# Changing a minibinder against DsrE

The target is the bacterial sulfur reduction protein DsrE.

Target sequence: MKKTLTALLATIAFSTHAADFLPSTHNWNDGSSVYGKQQVVYHVNYDNGKRQGGALRNAQNHINAVGAENLDLRVVMHGKGLSMLLLPEEAEHTKLPVGNATDKQQAAIENLKKQGVTFKVCANTLRGKKIDIDQLYDAEAASDVVPSGVAEIAKLQGKGFSYLRP

Starting minibinder: QSLEDFTETELSFNLAMLDDLGELSPAQERLAERLSAQIDRLYAANGGEPPESDPSANMKKARQIDFDELIRQQ

Folding the sequences together gives this model.
């Protein structure tokens, strides 16, 4: 009985209500009334772990403001940016100097994926940096590898995706 | 042309173009390091925060760096 009221709140909530019952998942404006639907590509081509952690926090704050159902957020990694998914202990077996996919970063990525964020890696970087897909946290060749990071960003921008490098 | 004349977004697009080649020559690796270093300098100059995104930024329209010329100058 009470759970059906929660579903109705998702359809009739005013955008400016305090989120007493769903503070972390309630969009202040139900997402559609303040920001509308957004398509965004996050471009990650750096290996600074603090900056990467900041990018993941930005993605979570972005979801909180817009609503997961209103946000198509795609993270595209290439070059040094594949370190975001590279396991720390695997870096010595690649041409990347560092792997930043610590337990903490893996947890953040897992949570973002559950909310609809996608994480795409560049096939040319895999080849050029001698990275095996199995060295990357939770990456699958069929779904998570794009032929070219450059081509993917250009394709997404051609579809109207907003470009951000957090 | 000097790397200091490019915005962080332009440098990042050009670094992406270079990285997308896959395996790089030693000269290309050195150029990639120079691009990354300049991006880092711009980041530091902005208080350790990324500069604001340029709303006109577009991968297809980004000003291209002449890699061959910069490599010749190394």
């Amino acid at each position: 009985m009470k759970k059906t009221l929660t579903a109705l709140l998702a359809t009739i909530a005013f955008s400016t209500h305090a989120a007493d019952f769903l503070p972390s998942t309630h969009n202040w404006n139900d997402g559609s009334s303040v920001y509308g639907k957004q398509q965004v590509v996050y471009h990650v081509n750096y290996d600074n772990g603090k900056r990467q952690g900041g990018a993941l926090r930005n993605a979570q704050n972005h979801i909180n403001a817009v609503g997961a159902e209103n946000l198509d957020l795609r993270v595209v990694m290439h070059g040094k940016g594949l370190s975001m998914l590279l396991l720390p202990e695997e870096a010595e077996h690649t041409k990347l100097p560092v792997g930043n996919a610590t337990d903490k970063q893996q947890a953040a990525i897992e949570n973002l994926k559950k909310q609809g964020v996608t994480f795409k890696v560049c096939a040319n970087t895999l080849r050029g940096k001698k990275i095996d897909i199995d060295q990357l946290y939770d990456a699958e060749a069929a779904s998570d590898v794009v032929p070219s990071g450059v081509a993917e960003i250009a394709k997404l921008q051609g579809k109207g995706f907003s470009y951000l490098r957090p | 042309q000097s790397l200091e004349d490019f915005t962080e977004t332009e440098l990042s697009f050009n670094l992406a173009m270079l990285d997308d080649l896959g395996e790089l020559s030693p000269a290309q690796e050195r150029l990639a390091e120079r691009l990354s270093a300049q991006i880092d300098r711009l980041y530091a100059a902005n208080g350790g925060e990324p500069p604001e995104s340029d709303p006109s930024a577009n991968m297809k329209k980004a000003r291209q760096i002449d890699f061959d010329e910069l490599i010749r100058q190394q």

Every structure and verdict here comes from computed predictions of the interface, not from measurements of binding.

## 1. What does Ala16→Ser do?

Ala16, in the binder's first helix, only grazes target His43, His78 and Val150. The change is predicted to boost binding, and this mutant becomes the baseline. Ser16 hydrogen-bonds to target Asn45 and rests against His78. The pose also shifts, adding salt bridges elsewhere while binder Ser12 and Phe13 lose contacts, so the hydroxyl may be only part of the explanation.

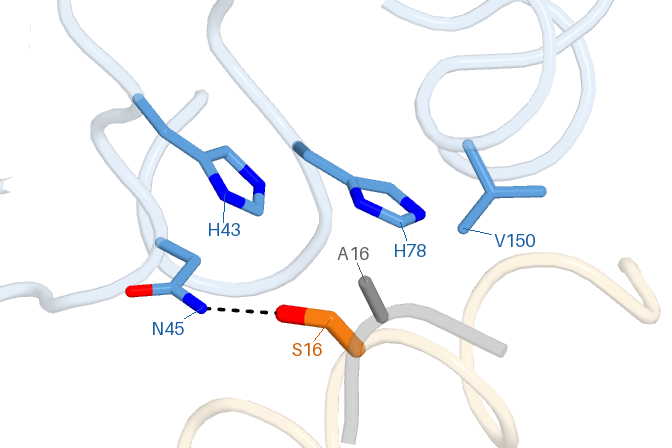
Ala16→Ser near target His43, Asn45, His78 and Val150, with the old side chain gray, the new one orange and target residues blue. These views use one predicted model apiece and draw its polar contacts as dashes; the text counts only contacts that most of the models share.

## 2. How do Ser16→Ala, Ser36→Tyr and Pro50→Gly fare together?

Ser16 contacts target Asn45 and His78, Ser36 in the second helix hydrogen-bonds to target Lys80, and Pro50 in a loop lies against target Arg51. The trio is predicted to boost binding greatly, and all three changes enter the baseline.

Tyr36 lies along Lys80 and hydrogen-bonds to its backbone, Ala16 still meets His78, and Gly50 makes little contact. The pose shifts again, restoring the lost contacts of Ser12 and Phe13. An aromatic ring plausibly suits lysine's long carbon chain, but this mutant cannot apportion the credit.

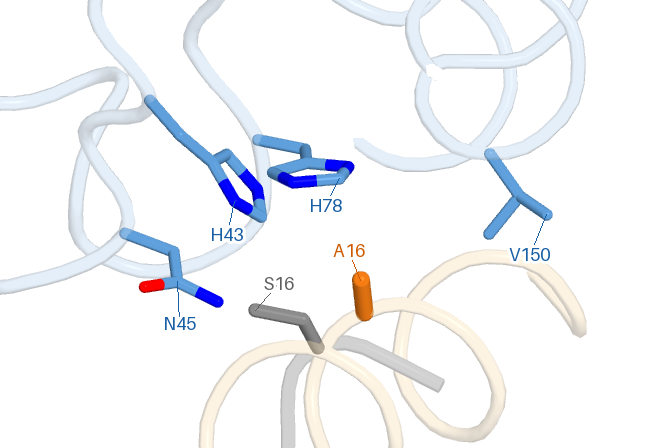
Ser16→Ala with target His43, Asn45, His78 and Val150.

## 3. What happens with Gly22→Arg?

This loop glycine sits at the fringe of target Asn124, Arg127 and Gly128. Arginine is predicted to diminish binding, so the baseline stands. It presses against Arg127, bringing two positive charges together, and binder Asp20 loses its hydrogen bond to the target's Gly149 backbone. Repulsion probably outweighs the added contact.

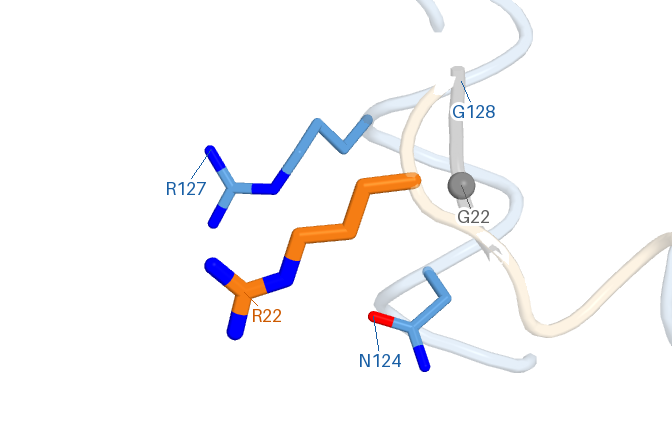
Gly22→Arg beside target Asn124, Arg127 and Gly128.

## 4. What about Met17→Arg?

Met17, in the first helix, just brushes target Val150. The swap is predicted to be advantageous, and Arg17 joins the baseline. It hardly meets Val150 either, so its own contacts do not explain the gain. The effect may be indirect: binder Asp19 now hydrogen-bonds to target His78, and binder Met59 reaches target Ala154.

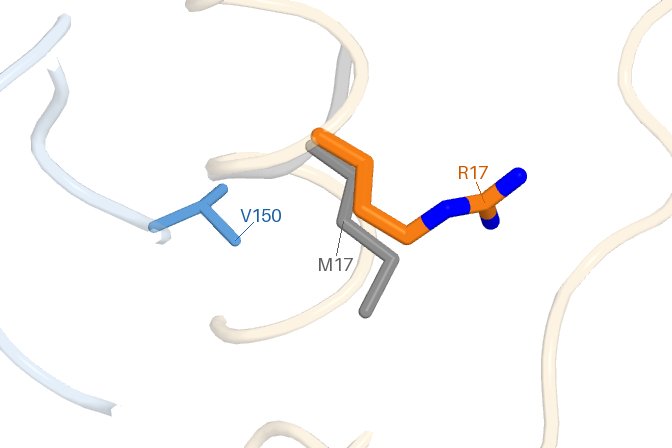
Met17→Arg next to target Val150.

## 5. Where does Gly50→Pro lead?

Gly50 lightly touches target Arg51, Arg165 and Pro166. Restoring proline is predicted to be very damaging, and glycine stays. Pro50 only skims Pro166, while its binder neighbor Pro51 comes away from Arg165. In this baseline, glycine's flexibility may let the loop seat Pro51.

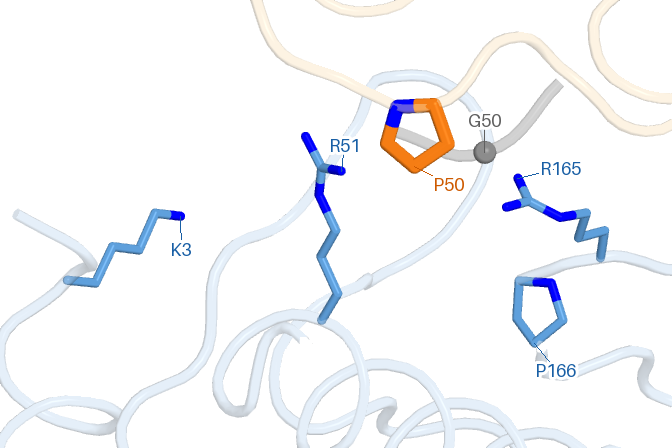
Gly50→Pro with target Lys3, Arg51, Arg165 and Pro166.

## 6. What comes of Asp20→His with Ala57→Asn?

Asp20, in the first helix, nestles against target Asn124, Ser148 and Val150, hydrogen-bonding to the first two and to the backbone of Gly149 and Val150. Ala57, in a loop, bonds through its backbone to target Gln157.

The pair is predicted to diminish binding sharply and is dropped. No reliable pose emerges. A histidine ring seems a poor replacement for a compact carboxylate, though Asn57 could also contribute.

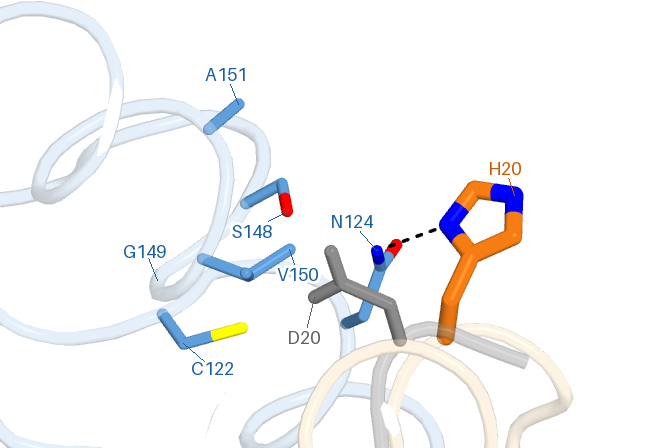
Asp20→His among target Cys122, Asn124, Ser148, Gly149, Val150 and Ala151.

## 7. How does the binder respond to Glu49→Gln and Ala57→Lys?

Glu49, in a loop, has no lasting partner on the target, while Ala57 has its backbone bond to target Gln157. Predicted binding diminishes, and neither change is kept. Gln49 remains unengaged and Lys57 keeps the bond, but binder Lys60 leaves target Ala154. Both changes add positive charge, which may be unwelcome at a site rich in lysine and arginine.

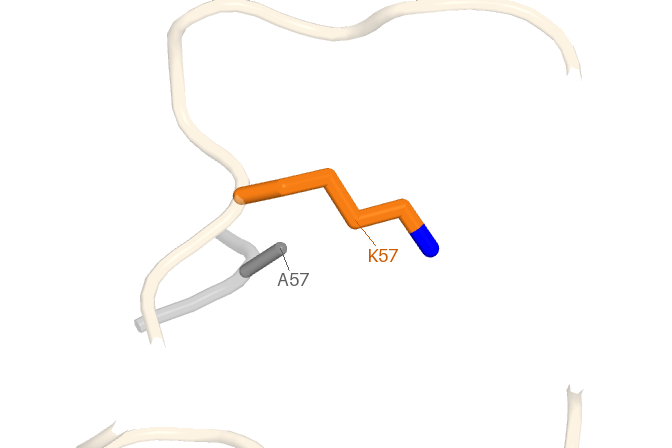
Ala57→Lys, with no target residue close enough to draw.

## 8. What does Pro51→Ala do?

Pro51 rests on target Arg165. Alanine is predicted to be damaging, leaving the baseline as it is. Ala51 scarcely reaches the arginine, which suggests that the proline ring supplies useful contact surface and perhaps steadies the loop.

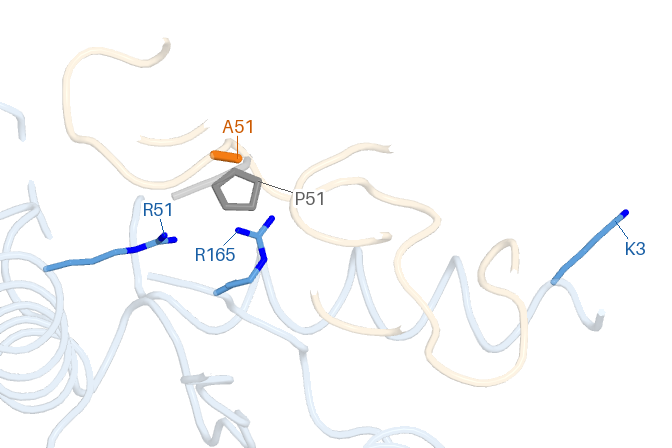
Pro51→Ala near target Lys3, Arg51 and Arg165.

## 9. What follows from Ser12→Asn and Arg17→Tyr?

Ser12, in the first helix, hydrogen-bonds to target His43, Asn45 and Arg165, whereas Arg17 only grazes target Val150. Together the changes are predicted to be severely damaging, and both are discarded. The mutant cannot be placed on the target with confidence. Asparagine may be too large for serine's polar niche, but its effect cannot be separated from that of Tyr17.

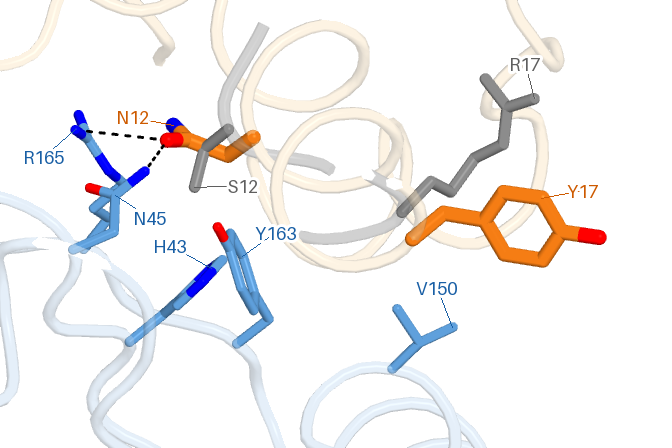
Ser12→Asn and Arg17→Tyr with target His43, Asn45, Val150, Tyr163 and Arg165.

## 10. What about Ala16→Pro, Glu49→Asp and Lys60→Arg?

Ala16 touches target His78, Glu49 has no steady partner, and Lys60, in a loop, leans on target Ala154. A steep drop in binding is predicted, so the baseline holds. The pose becomes uncertain. Proline is the likeliest culprit among the three, since it lacks the backbone NH that a helix uses for hydrogen bonding.

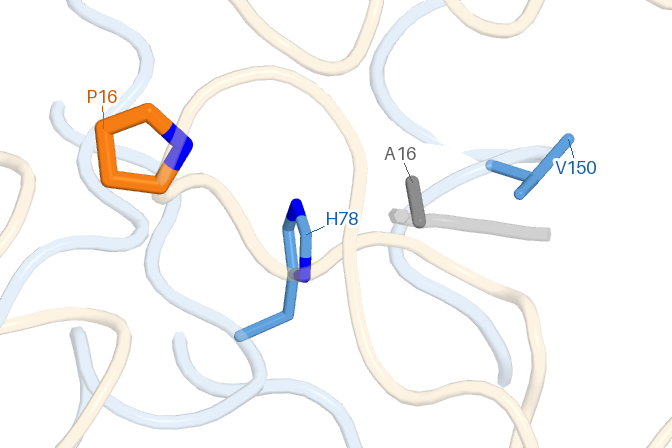
Ala16→Pro, laid onto the baseline's pose, with target His78 and Val150.

## 11. How do Glu23→Met and Ala57→Glu fare?

Glu23, in a loop, forms salt bridges with target Lys95 and Lys130, and Ala57 bonds to target Gln157. This mutant is predicted to diminish binding and is set aside. Met23 lies against target Gly128 and Lys130 but cannot pair with a charge, Glu57 has no stable contact, and binder Asp20 loses hydrogen bonds. Either change could be responsible.

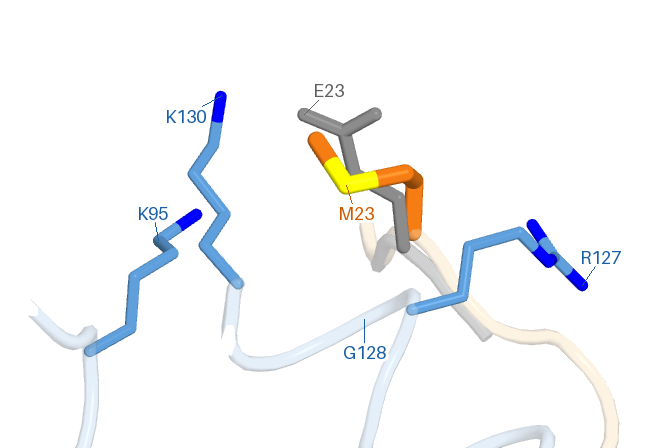
Glu23→Met near target Lys95, Arg127, Gly128 and Lys130.

## 12. What happens with Glu33→Arg?

Glu33, in the second helix, forms a salt bridge with target Lys80. Reversing its charge is predicted to be highly damaging, and glutamate remains. No dependable pose is found, probably because attraction to the lysine has turned into repulsion.

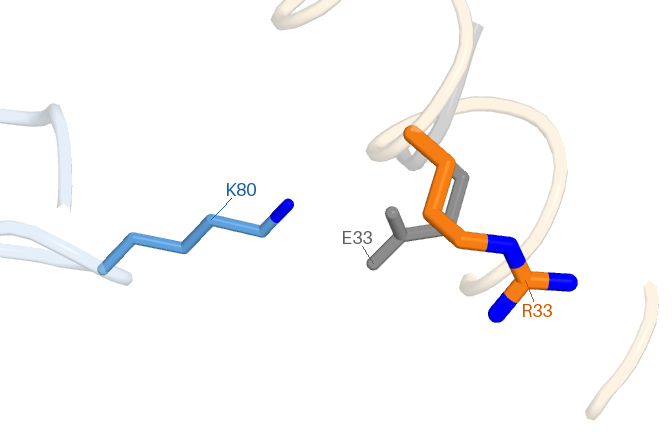
Glu33→Arg beside target Lys80.

## 13. What do Asp20→Asn and Tyr43→Phe bring?

Asp20 bonds to target Asn124, Ser148 and the backbone of Gly149 and Val150. Tyr43, in the second helix, lies against target Arg51. The combination is predicted to diminish binding greatly and is not retained.

Phe43 keeps the Arg51 contact. Asn20 still bonds to Asn124 and Ser148, but loses its close packing and the bonds to Gly149 and Val150. Backbone NH groups at the start of a helix often welcome a negative charge, so the neutral amide is the stronger suspect.

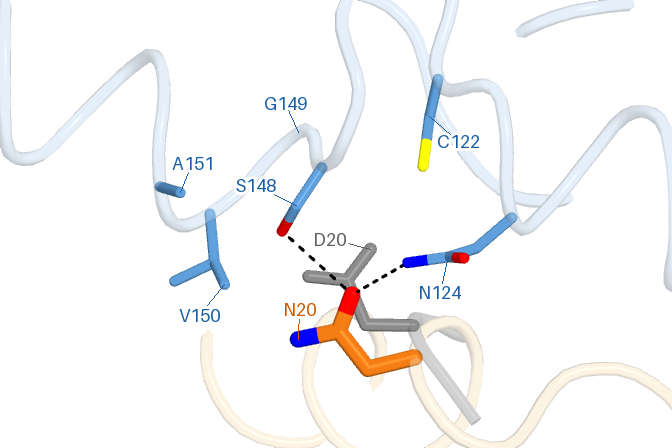
Asp20→Asn among target Cys122, Asn124, Ser148, Gly149, Val150 and Ala151.

## 14. Where does Tyr36→Trp lead?

Tyr36 lies along target Lys80 and hydrogen-bonds to its backbone. Tryptophan is predicted to do heavy damage, so tyrosine stays. Trp36 touches target Asn45, Tyr46 and Lys80 but lacks that bond. Binder Glu33 also loses its salt bridge, and binder Thr9 and Phe13 leave target Tyr163. The larger ring seems to gain surface by displacing better interactions.

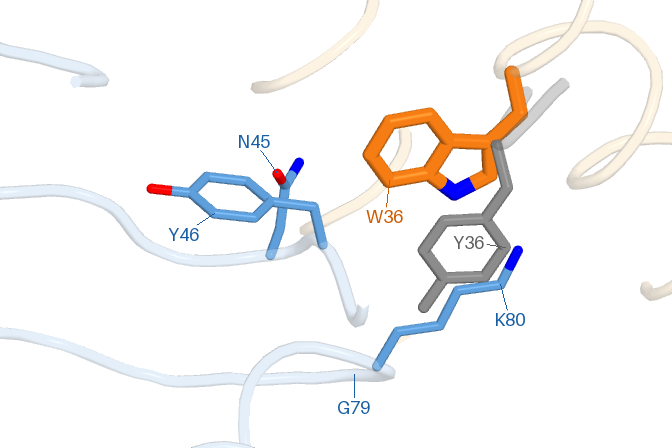
Tyr36→Trp with target Asn45, Tyr46, Gly79 and Lys80.

## 15. What comes of Glu8→Leu, Asp20→Glu and Lys60→Met?

Glu8, in the first helix, pairs with target Arg51 and Arg165. Asp20 holds its network around target Ser148, and Lys60 touches target Ala154. Binding is predicted to diminish drastically, and none of the changes carries forward. There is no trustworthy pose to inspect. Leucine cannot form Glu8's salt bridges and glutamate may be too long for position 20, but the blame cannot be divided.

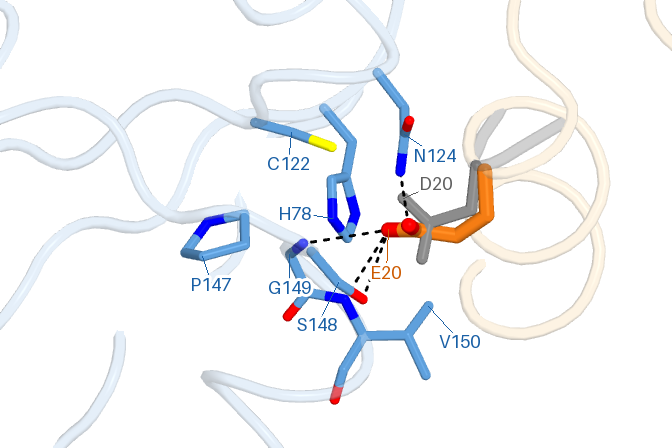
Asp20→Glu with target His78, Cys122, Asn124, Pro147, Ser148, Gly149 and Val150.

## 16. What does Asp20→Met do?

Here the aspartate that bonds to target Asn124, Ser148, Gly149 and Val150 changes alone. The prediction is severely damaging to binding, and Asp20 is kept. The mutant finds no convincing pose, presumably because methionine cannot reproduce the hydrogen bonds. With the histidine, asparagine and glutamate mutants, this suggests that both charge and length matter.

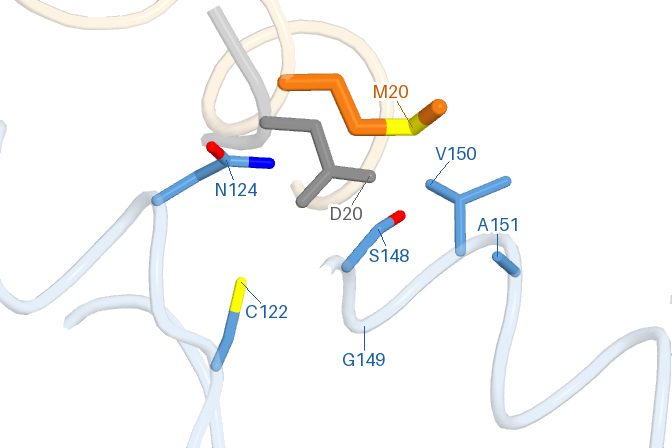
Asp20→Met, laid onto the baseline's pose, with target Cys122, Asn124, Ser148, Gly149, Val150 and Ala151.

## 17. How do Thr9→Asp and Phe13→Leu fare?

Both residues sit in the first helix and touch target Tyr163. The pair is predicted to boost binding and becomes the new baseline. Asp9 and Leu13 keep those contacts, while binder Ser12 gains a hydrogen bond to Tyr163 and binder Ala57 settles against it. The smaller leucine may make room, and aspartate may suit the nearby target Arg165, but neither is tested alone.

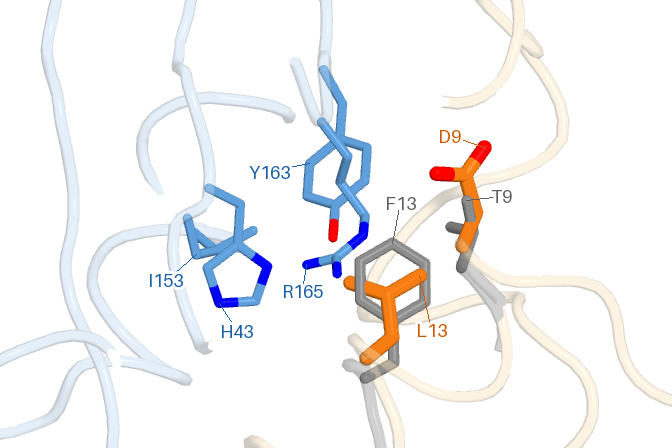
Thr9→Asp and Phe13→Leu with target His43, Ile153, Tyr163 and Arg165.

## 18. What does Gly50→Pro do in this baseline?

Gly50 still only skims target Arg51, Arg165 and Pro166. This time proline is predicted to be tolerated, with essentially no change in binding, and the baseline keeps glycine. Pro50 rests on Arg51 and Pro166, and binder Asp9 gains a salt bridge to Arg165, but binder Ser12 loses hydrogen bonds. These may cancel out. Set beside mutant 5, the result suggests that proline's cost depends on the surrounding sequence.

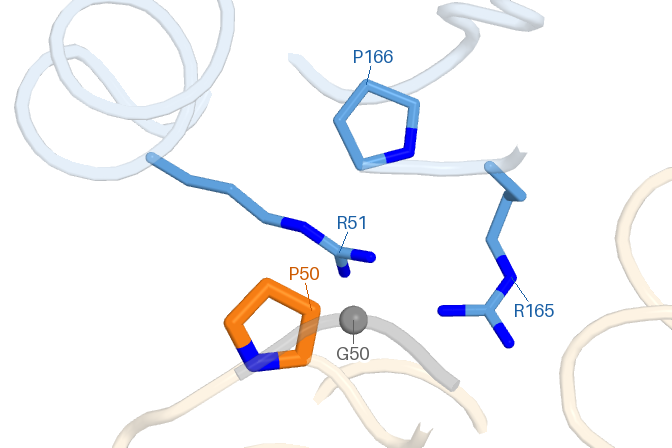
Gly50→Pro with target Arg51, Arg165 and Pro166.

## 19. What happens with Asp9→Tyr?

Asp9 lies against target Tyr163. Tyrosine is predicted to diminish binding markedly, so aspartate remains. Tyr9 keeps the contact and adds a hydrogen bond to target Gln157. However, binder Glu8 loses its salt bridge to target Arg51, and binder Ser12 loses bonds to target His43 and Asn45. The bulky ring probably nudges the helix out of place.

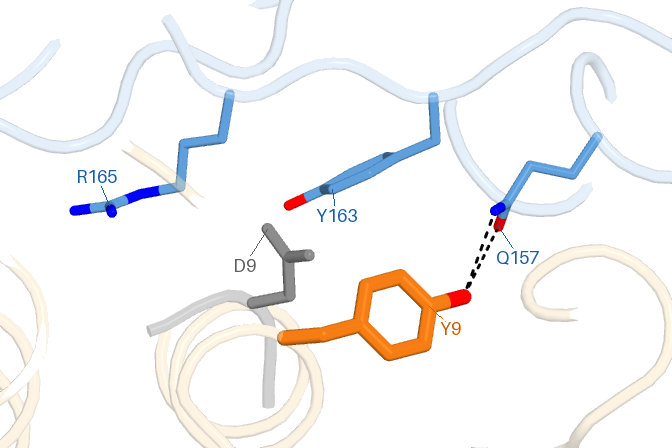
Asp9→Tyr near target Gln157, Tyr163 and Arg165.

## What DsrE wants from a binder

The best design overall is mutant 17, which carries Thr9→Asp, Phe13→Leu, Met17→Arg, Ser36→Tyr and Pro50→Gly. It has a confidently modelled interface and is predicted to bind far better than the starting design.

Final sequence: QSLEDFTEDELSLNLARLDDLGELSPAQERLAERLYAQIDRLYAANGGEGPESDPSANMKKARQIDFDELIRQQ

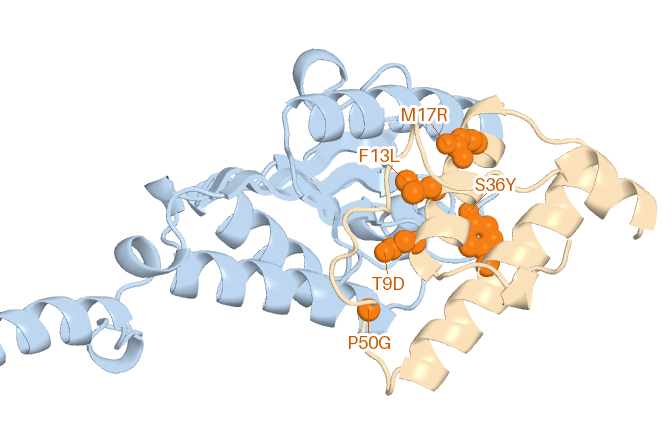
The final complex, with the target pale blue, the binder pale orange and side chains that differ from the start as orange spheres.

The predictions favor aspartate at binder position 20, where it fits among target Asn124, Ser148, Gly149 and Val150. They also favor acids facing the target's positive charges, most clearly Glu33 opposite Lys80. Binder Glu8 with target Arg51 and Arg165, and binder Glu23 with target Lys130, follow the same pattern, though neither is changed alone.

Along the first helix, the favored side chains are modest in size: Asp9 and Leu13 against target Tyr163, Ser12 in its polar niche, and Ala16 against target His78. Tyr36 gives target Lys80 both a ring and a hydrogen bond, and Pro51 covers target Arg165. Glycine is the safer choice at binder position 50, and Arg17 is favored for reasons that remain unclear.

The predictions argue against replacing Asp20, placing arginine at binder positions 22 or 33, and enlarging positions 9 or 36. Proline within the first helix is also suspect. Added contact tends to lose out when it disturbs the hydrogen bonds and salt bridges already in place.